Stepwise edits to a minibinder for a thioesterase-like protein

The target is a fluoroacetyl-CoA-specific thioesterase-like domain-containing protein from Oscillospiraceae, possibly just one domain of it.

Target sequence: MIGEKNTVTFTVGPERLASHMGSGDLDVLATPAMIAEMERAACTLLARFLELGQTSVGTAMDVSHMSATPSGMAAEASAEIVAAEGRRVDFTVSARDAAGEIGRGTHSRVIVDAARFQQKTDAKAGAAE

Starting binder: SNAEAMARWLVRHGAAGATGVSVEVEESESDGIVSVSIRITYRNPDGERMVFDIRIRYPPDVS

Modelled complex:
């Protein structure tokens, strides 16, 4: 799985704006939203190689957020697997908008047993939906 | 602060279903680079203690 890549796309909608926290002077992509998309890219990628009953959880994210992205713009987040040892998997991650790269860094995940979690999720879906 | 708001947002969107959530935040600035360190500690559904360490750098505008 080392060398495998994934890219997810997203739009800078209202829920992803820094001004969502009450600023009002910057309608730009919030850093935590960029990080969440980078993690989604990595999680979705790793899931392709996991066995039934396994999932992964993030343990580290170390990134720079270098450029602001306006409200309404499309962006993408990418992940590449660069190391795997035991249950630990390490990634490079990046994000870009139409003007170029907006963030980059590293991410780590740990593979965990999801059997009990999957049972709880199925029960929630039947009750909470 | 912005860092605390980021940490809360990340917990809401990345750790749904987690219990025992605690967050430690550190901000610093040196040579125009703002750095934010966030440590999120929580328990997974099996009760195991989990840590998610996040470090964010905002470099100064470069040419």

All structures and binding outcomes here are computed predictions, not measurements.

Step 1 makes two binder edits, G14L and F52Y. G14, in the helix, has no steady contact, while F52, in the third strand, rests against target E39 and G58 through M61. Predicted binding is improved, and the pair becomes the working design. Y52 keeps most of that packing and hydrogen bonds to target E39, which L14 grazes. A hydroxyl suits this acidic neighbor, though neither edit is tested alone.

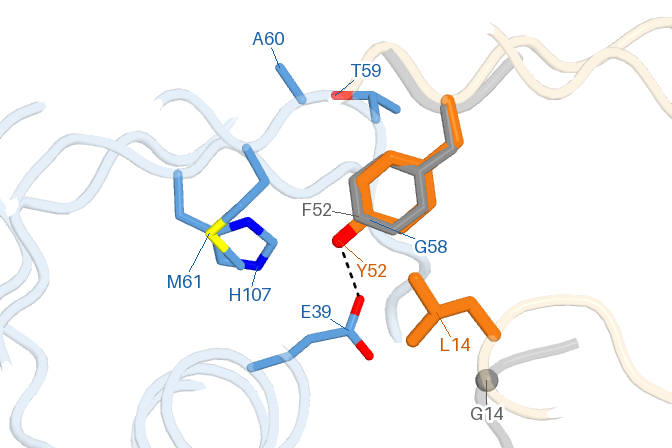
G14L and F52Y near target E39, G58 to M61 and H107, with old side chains gray, new ones orange and target residues blue. Throughout, dashed lines are the polar contacts of just the one model drawn; the discussion ignores those that don't recur across predictions.

Step 2 tries R55A in the third strand, where R55 pairs its backbone with target M61 and V63 and lies against D62. The edit is predicted to be tolerated but is not kept. Alanine makes the same contacts, suggesting that the backbone matters here more than the charge.

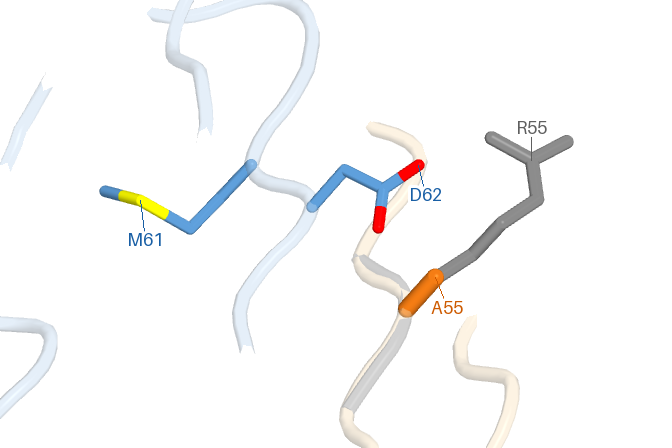
R55A beside target M61 and D62.

Step 3 combines D53V, I56N and R57L along that strand. D53 pairs its backbone with target T59 and M61, and I56 sits on target T31 and I35. R57 forms a salt bridge with target D62, a hydrogen bond to S64 and backbone bonds to V63 and H65. Predicted binding is sharply reduced, and the edits are dropped. The variant has no reliable bound structure to inspect. Putting a polar amide on a greasy patch and removing a salt bridge are both plausible causes, but the effects cannot be separated.

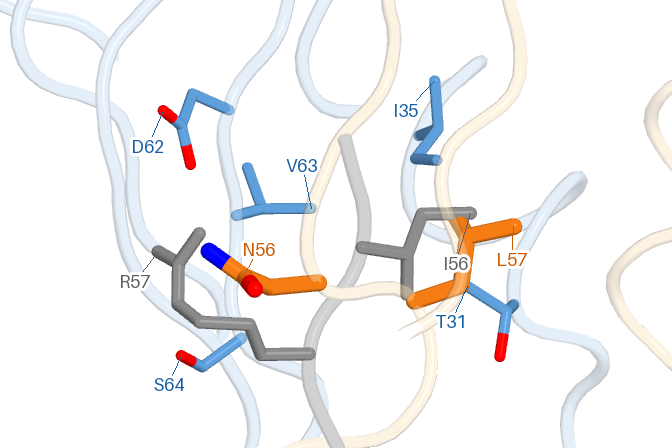
I56N and R57L laid onto the earlier pose, near target T31, I35 and D62 to S64.

Step 4 tests S22E in the first strand, where serine has no lasting contact with the target. Predicted binding is unchanged, and S22 stays. The glutamate also finds no partner.

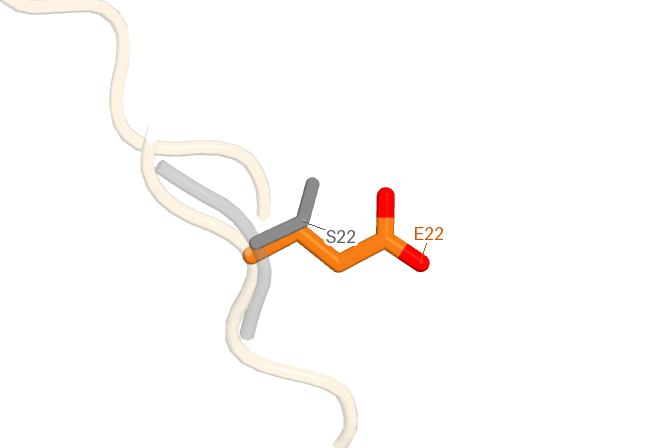
S22E, with no target residue close enough to draw.

Step 5 pairs R55K with S63Q. R55 lies along target M61 to V63, and S63, at the binder's C-terminus, touches nothing consistently. The variant comes out level in the prediction and is set aside. K55 preserves the strand contacts, and Q63 stays unengaged.

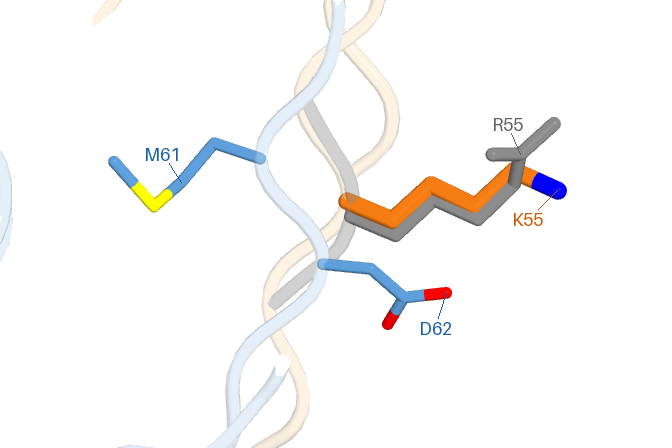
R55K next to target M61 and D62.

Step 6 combines S63Q with D46N, in the loop before the third strand. Neither original residue has a steady target contact. The pair is predicted to be neutral and is not adopted. N46 reaches target F117, apparently to little effect, while Q63 remains free.

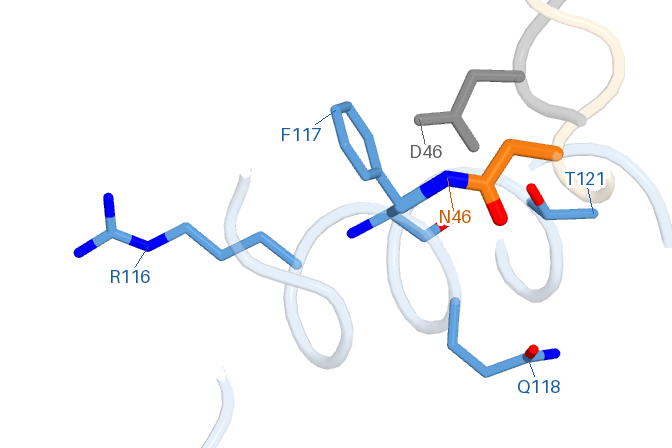
D46N near target R116, F117, Q118 and T121.

Step 7 takes R55K alone, replacing the arginine beside target D62. Predicted binding holds steady, so R55 remains. Lysine keeps the backbone bonds to target M61 and V63, as expected if these depend little on the side chain.

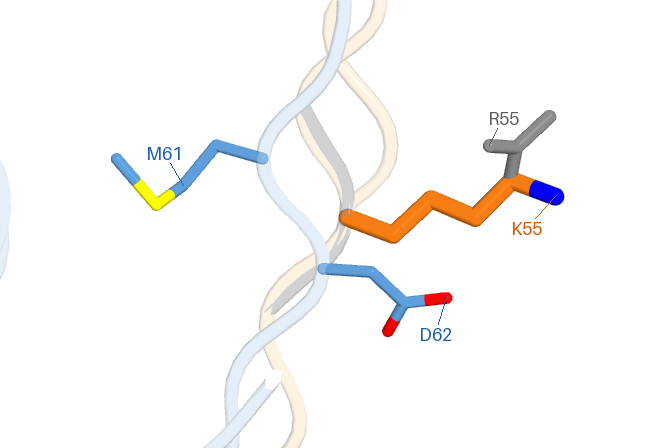
R55K with target M61 and D62.

Step 8 isolates D46N, at an aspartate without a regular partner. The prediction is about the same, and the edit is left out. N46 only brushes target R116, probably too lightly to matter.

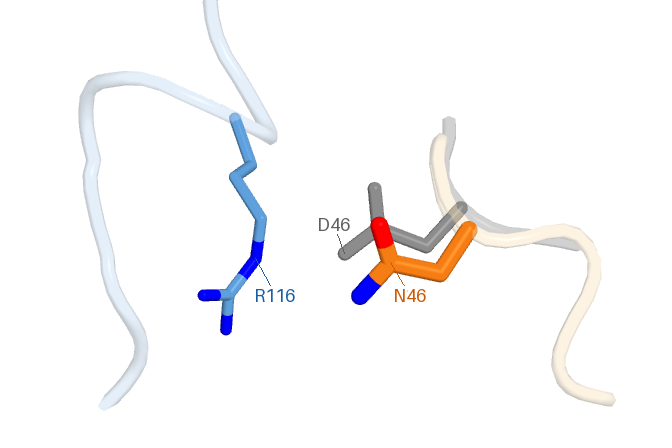
D46N near target R116.

Step 9 makes P45V in the same loop. P45 touches target F117 and K120 in the starting model but has no stable contact in the working design. Valine is predicted to be tolerated and is not retained. It settles against target F117, a reasonable hydrophobic match that seems to add little.

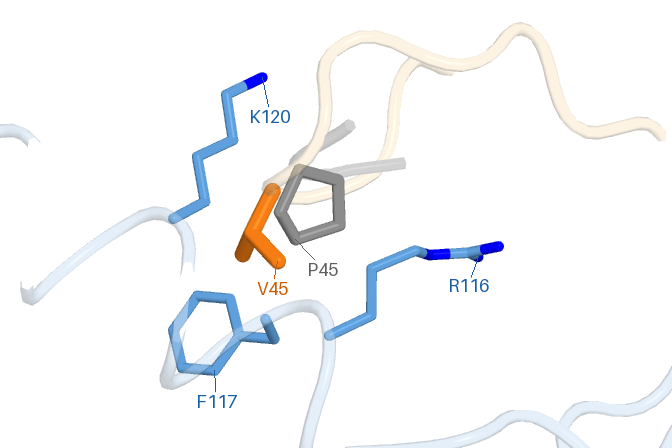
P45V near target R116, F117 and K120.

Step 10 brings together A5G, P45L and Y58R. A5, in the helix, touches target G22, and P45 is unengaged. Y58, at the end of the third strand, hydrogen bonds to target T31 and lies against T31 and H65. Predicted binding is unchanged, and none is kept. G5 only skims target M21 and G22, L45 meets F117, and R58 retains H65 but loses T31. Binder M6 gains target S23, and binder V62 gains target H65 and S67, so losses and gains may cancel.

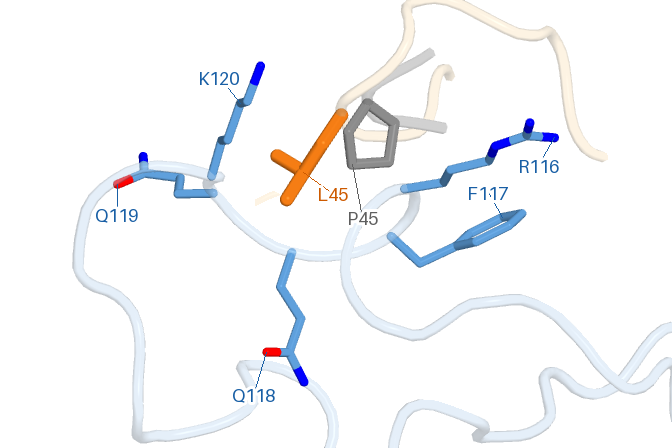
P45L near target R116 through K120.

Step 11 tries V34I in the second strand, where valine makes no steady target contact. The prediction stays level, and V34 remains. Isoleucine's extra carbon brings no new contact.

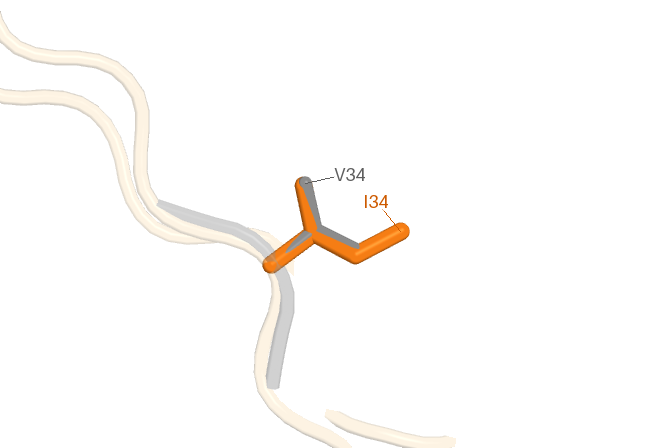
V34I, with no target residue within drawing distance.

Step 12 combines T41R, Y58K and S63Q. T41, in the second strand, and S63 have no regular partners, while Y58 holds target T31 and H65. This variant comes out ahead in the prediction, and all three edits enter the working design.

R41 stays unengaged, and K58 keeps only target H65. Q63 now lies against target G24 and L26 and hydrogen bonds to the backbone of D25 and L26, while its own backbone bonds to S23 and T31. The binder's M6 and V62 gain the contacts seen in step 10. Since S63Q made no contact with Y58 present, replacing the ring may let the tail settle where glutamine's amide can reach exposed target backbone. That is an inference, as no edit here is tested singly.

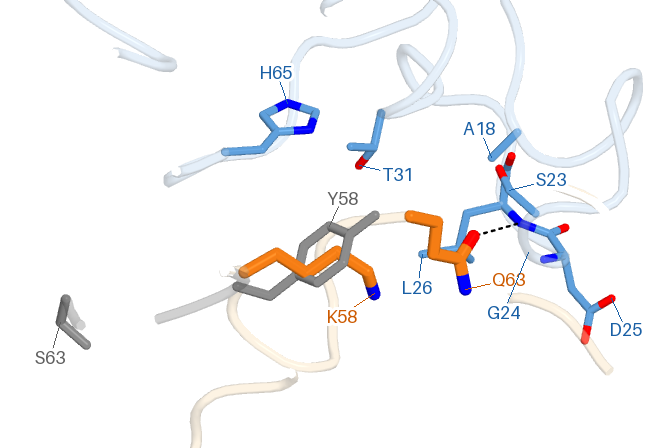
Y58K and S63Q near target S23 to L26, T31 and H65, with the old binder laid onto the new pose.

Step 13 applies P45V, D46N and R55K. In the working design, P45 grazes target F117, D46 now forms a salt bridge with target R116, and R55 still lies along target M61 to V63. Predicted binding is about the same, and the set is not carried forward. V45 contacts target F117, N46 trades the salt bridge for a hydrogen bond to the backbone of target D113, and K55 behaves as before. Binder R57 adds a bond to the backbone of target V63, with no evident net benefit.

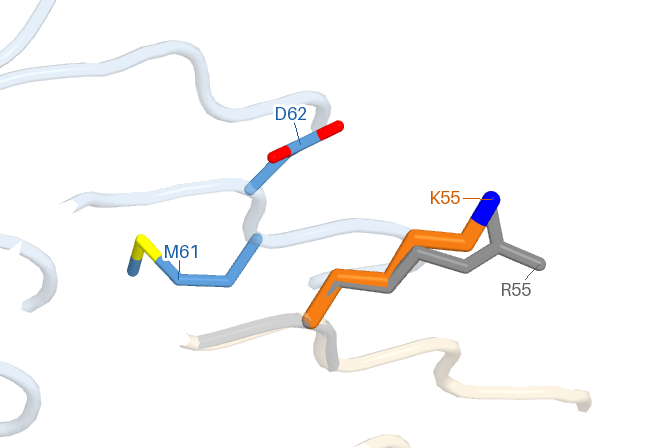
R55K alongside target M61 and D62.

Step 14 tests P45N, replacing the proline that lightly touches target F117. The edit is predicted to be neutral, and proline stays. N45 rests on target F117 and K120 and bonds to K120 through its backbone, while binder H13 gains target A36. As with valine and leucine, added contact from this position seems to count for little.

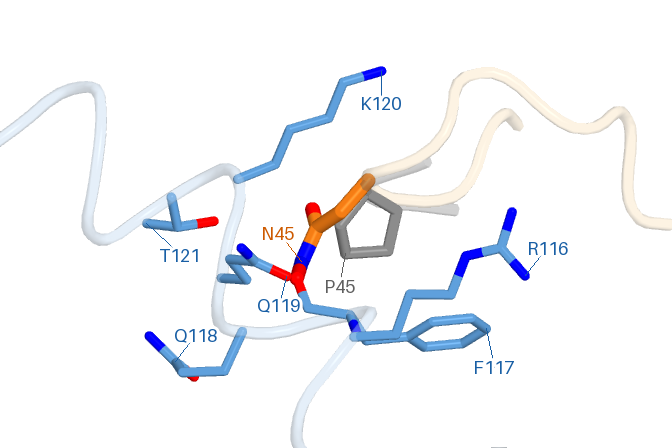
P45N near target R116 through T121.

Step 15 makes D46N alone, removing the aspartate paired with target R116. It is predicted to be advantageous and joins the working design. N46 hydrogen bonds to the backbone of target D113. Binder L14 gains target A36, and binder Y42 meets target V57 and bonds to the backbone of G58. Binder Y52 loses its packing against target E39 but keeps the hydrogen bond.

A neutral amide may sit more easily beside target D113 and let the nearby strand settle. However, D46N brought no gain in steps 6, 8 or 13, and step 13 had the same D113 bond. That bond alone does not explain the result, which appears to depend on context.

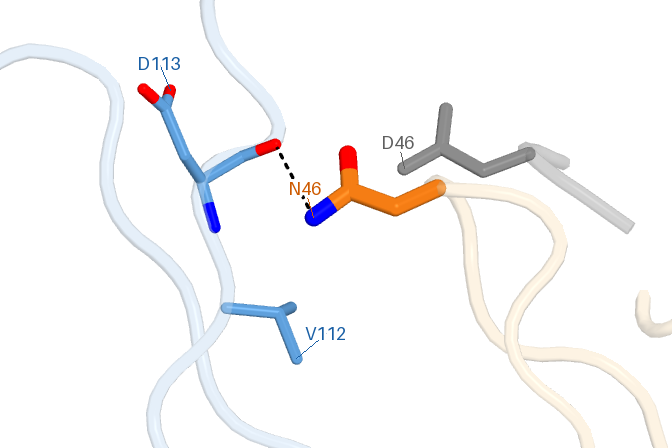
D46N near target V112 and D113, with the old binder laid onto the new pose.

Step 16 returns to R55K, at the arginine lying against target D62. Predicted binding is unchanged, and R55 is retained. Lysine again reproduces the backbone pairing with target M61 and V63.

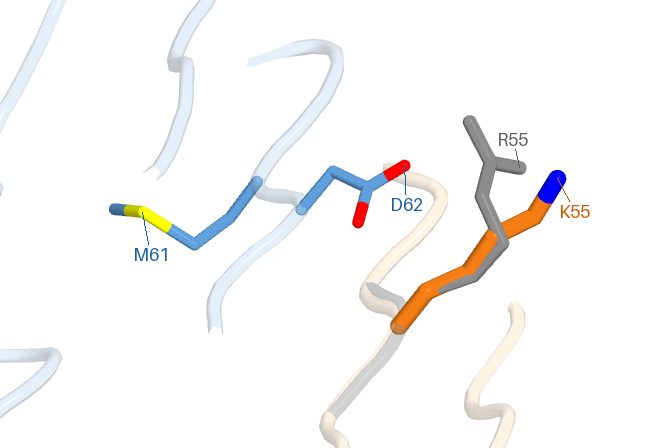
R55K by target M61 and D62.

The best design is the one from step 15, carrying G14L, T41R, D46N, F52Y, Y58K and S63Q. It comes out far ahead of the start in the prediction, with a confidently modelled interface.

Final binder: SNAEAMARWLVRHLAAGATGVSVEVEESESDGIVSVSIRIRYRNPNGERMVYDIRIRKPPDVQ

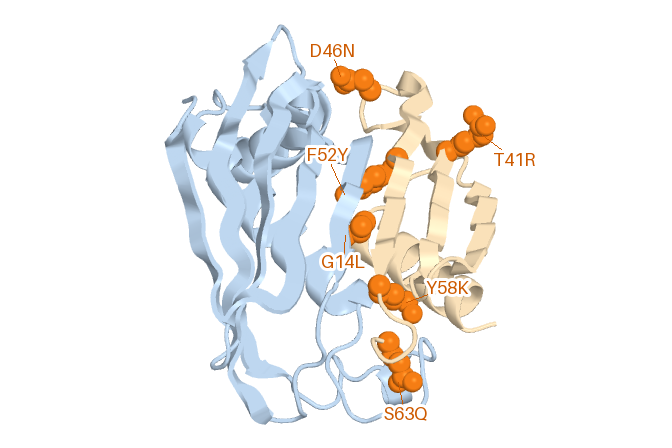
The final complex, with the target pale blue, the binder pale orange and side chains that differ from the start as orange spheres.

The predictions favor a binder that extends the target's sheet, pairing binder positions 53, 55 and 57 with the backbone from target T59 to H65. Position 55 accepts arginine, lysine or alanine. The models retain hydrophobic I54 on target M61, hydrophobic I56 on target T31 and I35, and positive R57 beside target D62. From the helix, binder M6, W9, L10 and L14 supply nonpolar cover over target M21, P32, A33, I35 and A36.

Around this core, the favored designs offer hydrogen-bonding side chains: tyrosine at binder 52 for target E39, glutamine at 63 together with lysine at 58 for the target loop from S23 to L26, and, in that setting, asparagine at 46 for the backbone of target D113. Only the asparagine's benefit is isolated. The substitutions tried at binder 22, 34 and 45 offer no predicted gain. The clearest thing to avoid is changing binder 53, 56 and 57 together in a way that strips the strand of its hydrophobic and charged matches to the target.